User: The target is ureidoglycolate hydrolase from Acidobacteriota, possibly a single domain of it. Where does this 67-residue minibinder sit?

Target: MNVVRLKVQPMTRESFAPFGVLIDSRGSVEIDLGEGRPSLTGATSEWRPLRFDFMARHKRTMQVFSPLASSASIIAVAPPNDADAPEVEKILAFLVDGRLPYAYHKGTWHTPPFPVKEWSSYLVVDRAGTLDDDWELVDLKATHQKVFEIEL

Starting binder: DAERRLRRFRRAVEEMLEEYLPGWRLEPAGDDPTARVLVSPDGRRILVEFDPDASIDGFSYFKIREI

Expert: The site is mostly beta strands. The binder's fourth strand pairs with the backbone of target Gly42 and Thr44, the preceding loop reaches target Phe54 and Trp135, and the first helix lies across target Leu68, Trp119 and Leu123. All structures and effects on binding here are computed, not measured.

User: True or false: the S60D variant binds less tightly than the starting design.

Expert: False; it is predicted to bind more tightly, and becomes the parent sequence for further swaps. Either residue at this fourth-strand position makes a backbone hydrogen bond with target Thr44, so the contacts don't explain the gain.

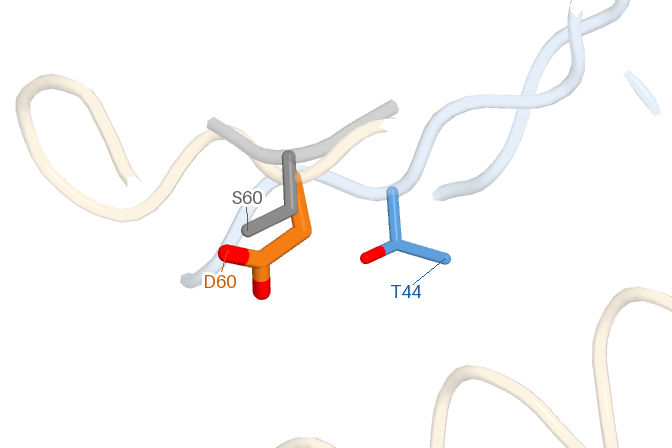
S60D beside target Thr44, with the old side chain gray, the new one orange and the target blue. Only one of the repeated predictions is pictured each time, with dashes for its possible hydrogen bonds; the text counts only contacts that most of the models share.

User: Evaluate F59Y with F62M: better binder, worse binder, or equivalent?

Expert: A far worse binder in prediction, with no reliable placement. In the parent sequence's fourth strand, Phe59 nestles among target Phe65, Pro112 and Pro113, while Phe62 covers target Gly42 and Ala43. Either swap could be responsible.

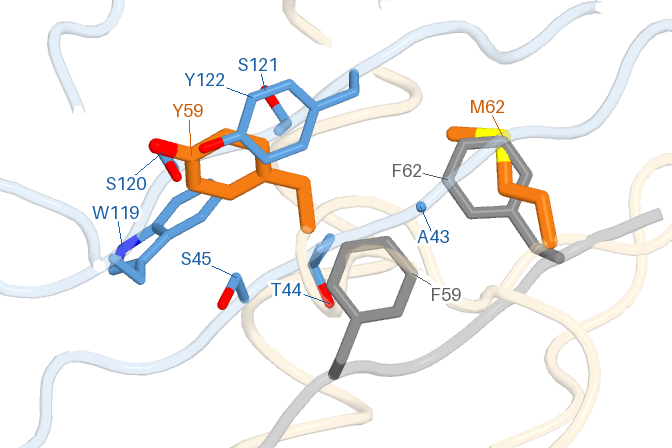
F59Y and F62M, laid onto the parent sequence's pose, near target Ala43, Ser45 and Tyr122.

User: Does R8W with F62L help or hurt?

Expert: It hurts predicted binding badly, leaving no dependable pose. The swaps remove both the Phe62 ring and helix residue Arg8's salt bridge to target Glu46, so their effects can't be separated.

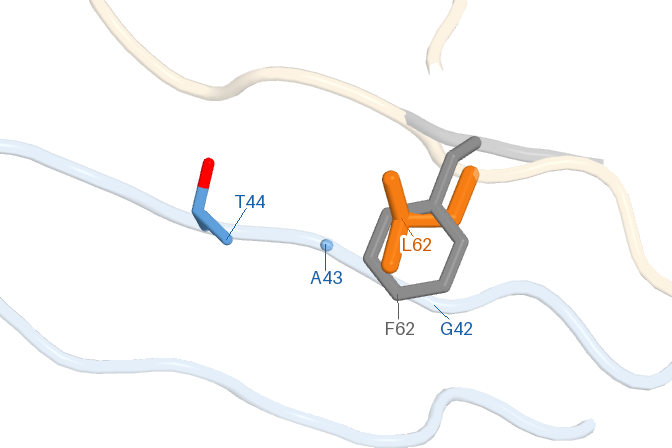
F62L beside target Gly42, Ala43 and Thr44.

User: True or false: E15A binds less tightly than the parent sequence.

Expert: False; predicted binding is roughly equal, and the swap isn't kept. This helix position loses a hydrogen bond to target Ser121 but still touches Ala69, suggesting that the bond is dispensable.

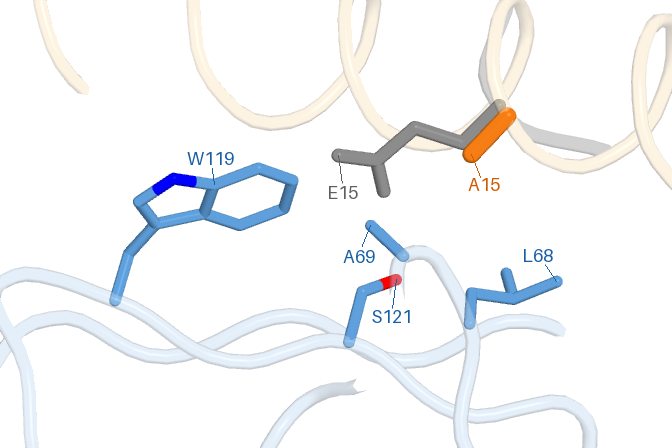
E15A near target Leu68, Ala69 and Ser121.

User: Is M16W better, worse or equivalent?

Expert: Far worse, as modelled. Helix residue Met16 rests against target Leu123. Tryptophan may be too bulky there, though no trustworthy pose emerges to show it.

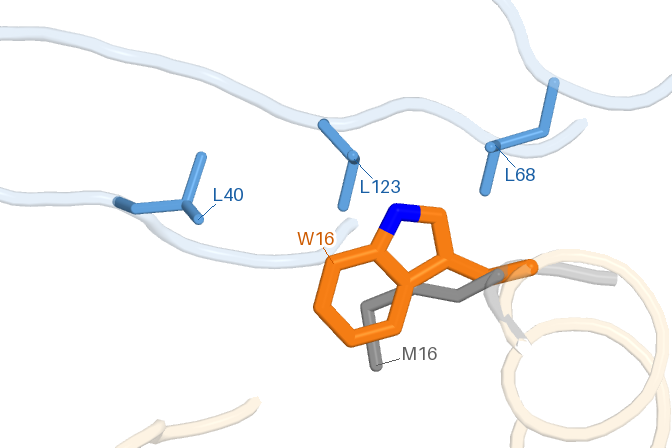
M16W, laid onto the parent sequence's pose, near target Leu40, Leu68 and Leu123.

User: Does I56W help or hurt?

Expert: It helps predicted binding and is kept. In the binder's loop, isoleucine touches target Phe54 and Trp135. Tryptophan retains Trp135 and reaches target Ala56, His110, Thr111, Pro112 and Leu137, so its broad ring probably fills this hollow better.

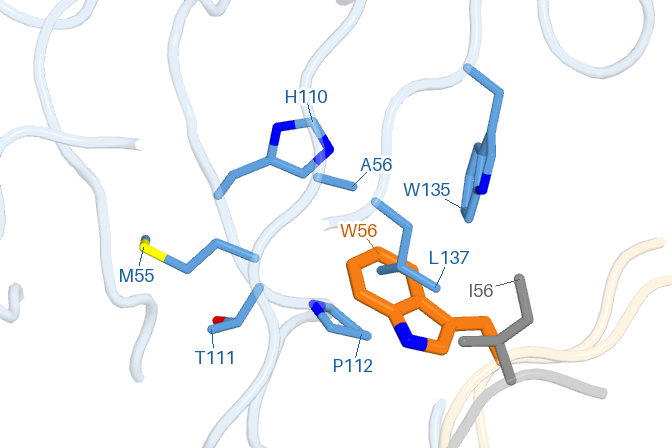
I56W among target His110, Pro112, Trp135 and Leu137.

User: True or false: E19Q with F59M weakens binding.

Expert: False; computed binding is tighter, and both swaps carry forward. Helix residue Gln19 keeps glutamate's contact with target Leu68 and hydrogen bond to the Ala69 backbone. Binder Met59 occupies phenylalanine's nonpolar pocket without reaching target Thr44, Ser45 or Tyr122. Neither swap can be credited alone.

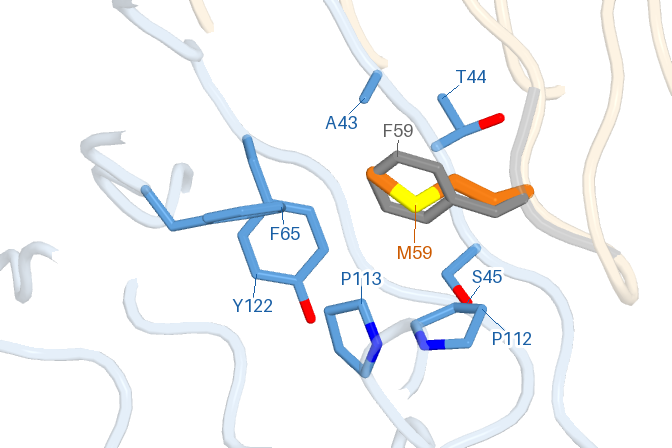
F59M among target Ala43, Phe65, Pro112 and Pro113.

User: Evaluate E18R, M59L and D60I together.

Expert: A far worse predicted binder, with no convincing pose. Helix residue Glu18 has no steady target contact, so the branched side chains entering the pairing strand are likelier causes, though neither is isolated.

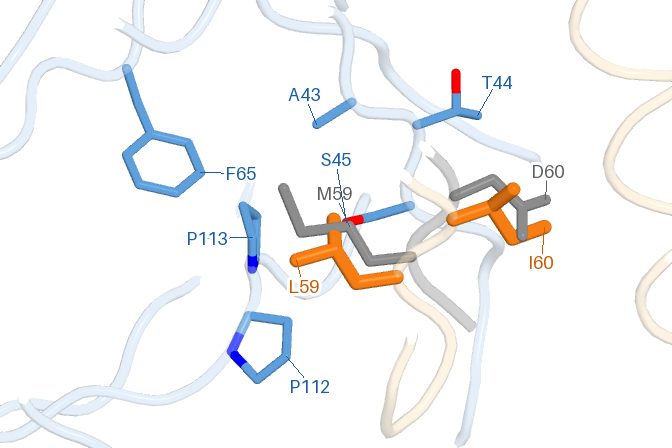
M59L and D60I near target Thr44, Phe65 and Pro112.

User: Does combining I46L, W56R and M59F help or hurt?

Expert: It greatly hurts predicted binding. Binder position 46, in the third strand, stays off the target, and Phe59 restores an earlier residue. Arg56 touches only target Leu131 and Trp135, while binder Asp57 loses its salt bridge to target Arg48. Emptying tryptophan's hollow plausibly contributes.

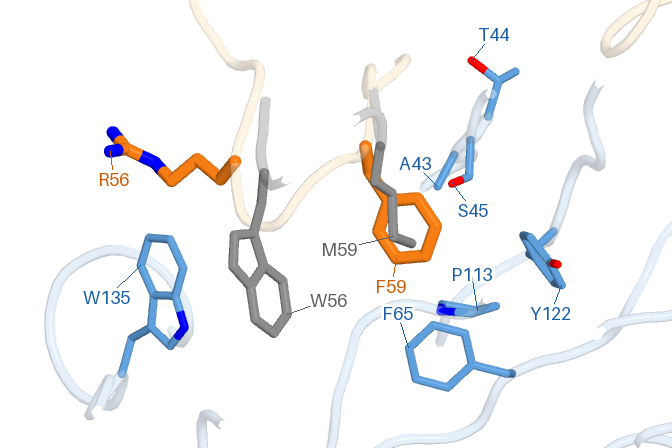
M59F and W56R near target Phe65, Pro113 and Trp135.

User: True or false: the D57A variant binds less tightly.

Expert: False; modelled binding is about equal, and the parent sequence stands. This loop residue loses its salt bridge and hydrogen bond to target Arg48 but still touches target Phe54. The charge pair apparently adds little.

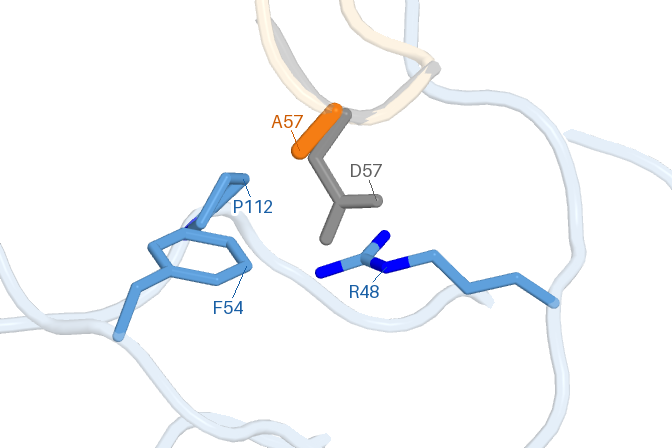
D57A near target Arg48, Phe54 and Pro112.

User: Evaluate D60E: better, worse or equivalent?

Expert: Far worse, by prediction. Glutamate keeps both the charge and the backbone bond to target Thr44. Side-chain length seems to matter, but the contacts don't show why.

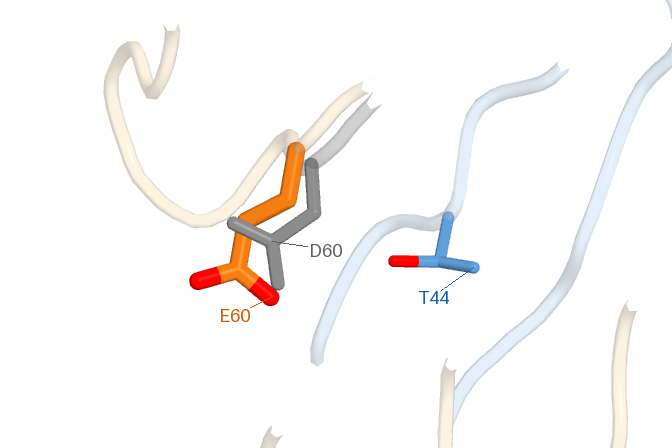
D60E beside target Thr44.

User: Does R8V help or hurt?

Expert: It sharply hurts computed binding. Valine still touches target Glu46 and Trp119 but cannot form the salt bridge, and further along the helix, Met16 loses target Leu123. Arginine's reach and charge may hold the helix in place.

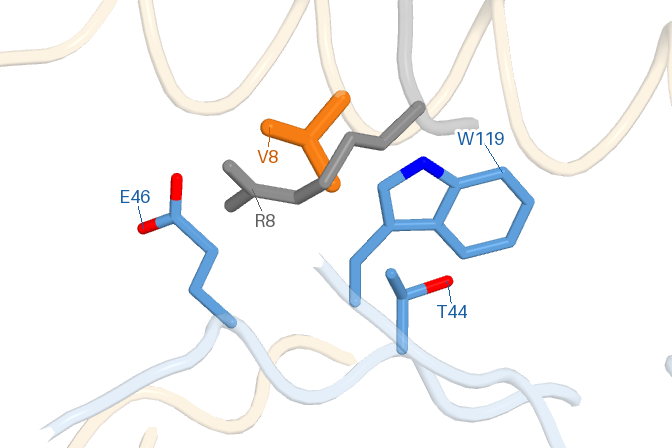
R8V near target Thr44, Glu46 and Trp119.

User: True or false: D60S with Y61R weakens binding.

Expert: True, predicted binding is far weaker. Ser60 undoes an earlier gain while keeping its backbone bond. Next door, Arg61 retains tyrosine's contacts with target Ala43 and Leu131, adding a hydrogen bond to Thr41 and a salt bridge to Asp126. These contacts don't explain so large a drop.

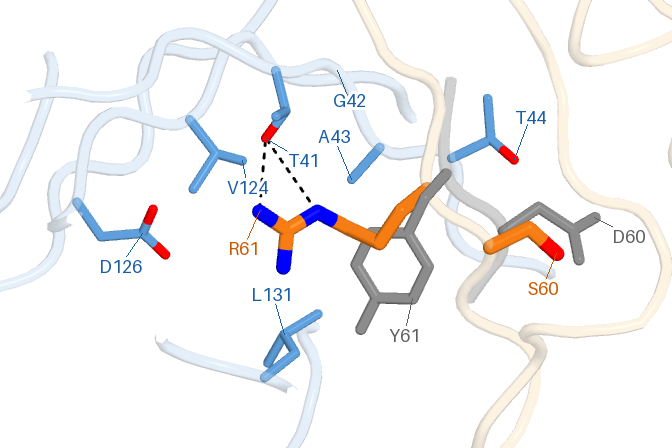
Y61R and D60S near target Thr41, Thr44, Asp126 and Leu131.

User: Is R4L with F62D better, worse or equivalent?

Expert: Far worse in prediction, without a settled pose. Leucine cannot make helix residue Arg4's salt bridge to target Glu46, and aspartate puts a charge where a ring covers target Gly42 and Ala43. Both could contribute.

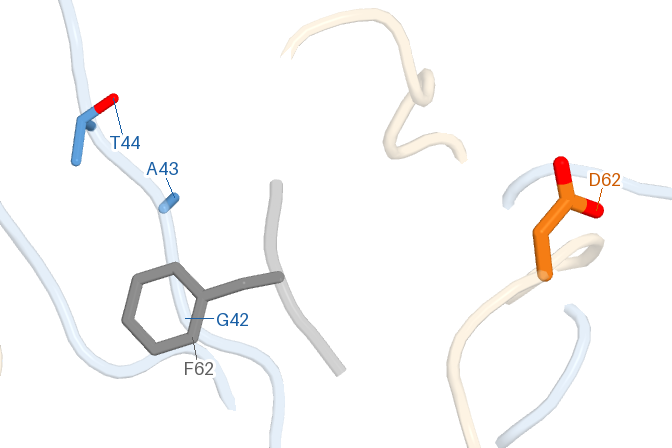
F62D, laid onto the parent sequence's pose, beside target Gly42, Ala43 and Thr44.

User: Do E15A, W56F and D60S together help or hurt?

Expert: Neither; predicted binding is similar, and none is kept. Binder Ala15 only grazes the target, Ser60 keeps the strand pairing, and Phe56 still meets target Phe54, Pro112, Trp135 and Leu137. A smaller aromatic ring appears adequate in this combination.

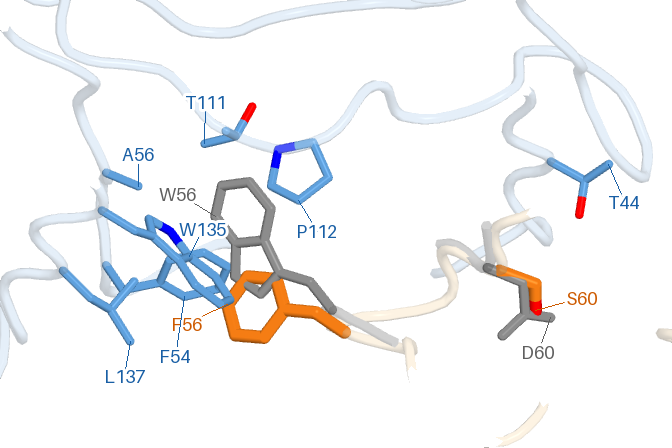
W56F and D60S near target Thr44, Phe54 and Trp135.

User: True or false: F62V binds less tightly than the parent sequence.

Expert: True, far less tightly as modelled, with no reliable placement. Target Gly42 has no side chain, so a flat ring can probably cover that stretch of backbone in a way short, branched valine cannot.

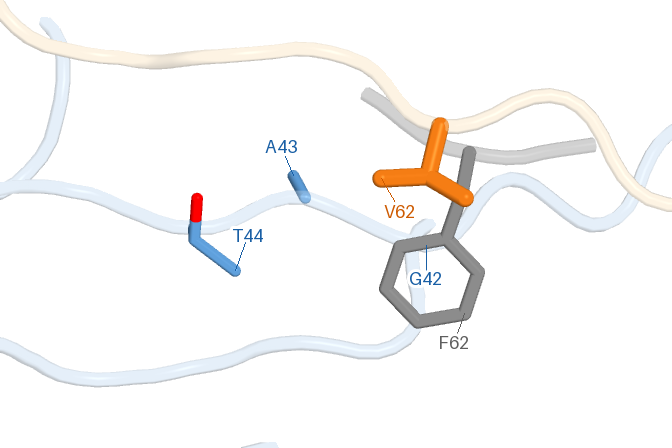
F62V beside target Gly42, Ala43 and Thr44.

User: Evaluate E15L.

Expert: Equivalent in prediction, so the parent sequence stays. Leucine touches target Ala69 but gives up Trp119 and the Ser121 hydrogen bond, again suggesting a tolerant position.

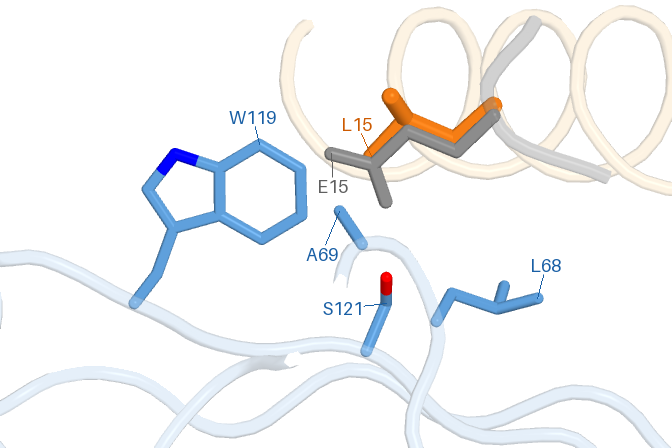
E15L near target Ala69, Trp119 and Ser121.

User: Do E15A, A54F and Y61R together help or hurt?

Expert: They help predicted binding, and all are kept. Binder loop position 54, previously without steady contact, now sets a ring against target Leu131 and Trp135. Binder Arg61 gains hydrogen bonds to target Thr41 and the Gly42 backbone, while Ala15 hardly reaches the target. The new nonpolar contact is a plausible cause, but no variant isolates it.

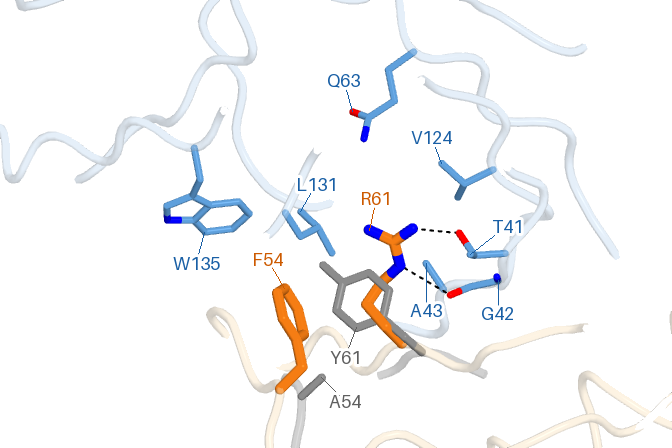
Y61R and A54F near target Thr41, Gly42, Leu131 and Trp135.

User: True or false: G58A weakens binding.

Expert: False; expected binding is roughly equal, and glycine stays. This loop position keeps its backbone hydrogen bond with target Glu46, so a methyl group seems tolerable, although binder Arg61 loses touch with target Val124 and Leu131.

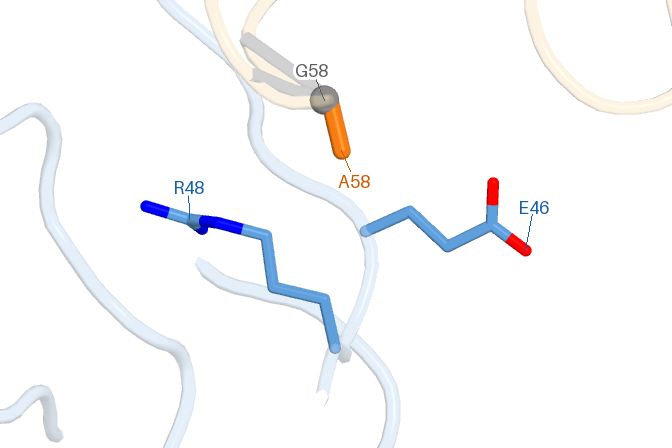
G58A near target Glu46 and Arg48.

User: Which design is best overall?

Expert: The one carrying E15A, E19Q, A54F, I56W, F59M, S60D and Y61R. It is predicted to bind far better than the start, with a confidently modelled interface.

Final binder: DAERRLRRFRRAVEAMLEQYLPGWRLEPAGDDPTARVLVSPDGRRILVEFDPDFSWDGMDRFKIREI

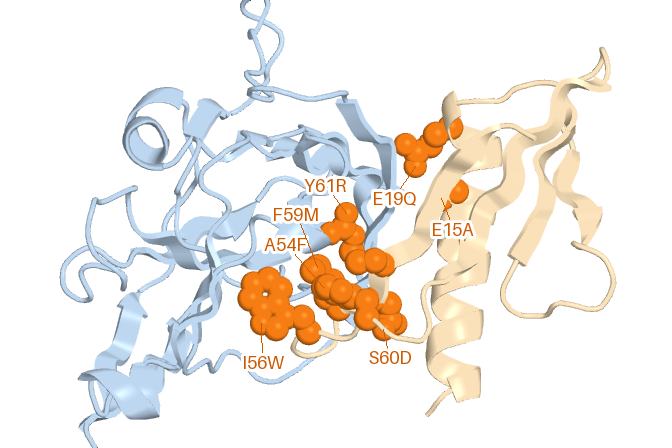
The final complex, with the target pale blue, the binder pale orange and side chains that differ from the start as orange spheres.

User: What does this target want from a binder?

Expert: The predictions favor a strand paired along target Gly42 to Glu46, with the binder carrying Phe62, Asp60 and a nonpolar Met59, or the earlier phenylalanine. Position 61 takes tyrosine or, depending on the accompanying swaps, arginine.

In the binder's loop, they favor an aromatic residue at 56, and possibly another at 54, around target Trp135. On the helix, they favor Arg8 against target Glu46 and Met16 against target Leu123. Binder positions 15, 57 and 58 tolerate the swaps tried.

They argue against replacing binder Phe62, lengthening Asp60 to glutamate, shortening Arg8 to valine or enlarging Met16 to tryptophan. Arginine at 56, tyrosine or leucine at 59 and isoleucine at 60 also look risky, though each appears only alongside other swaps.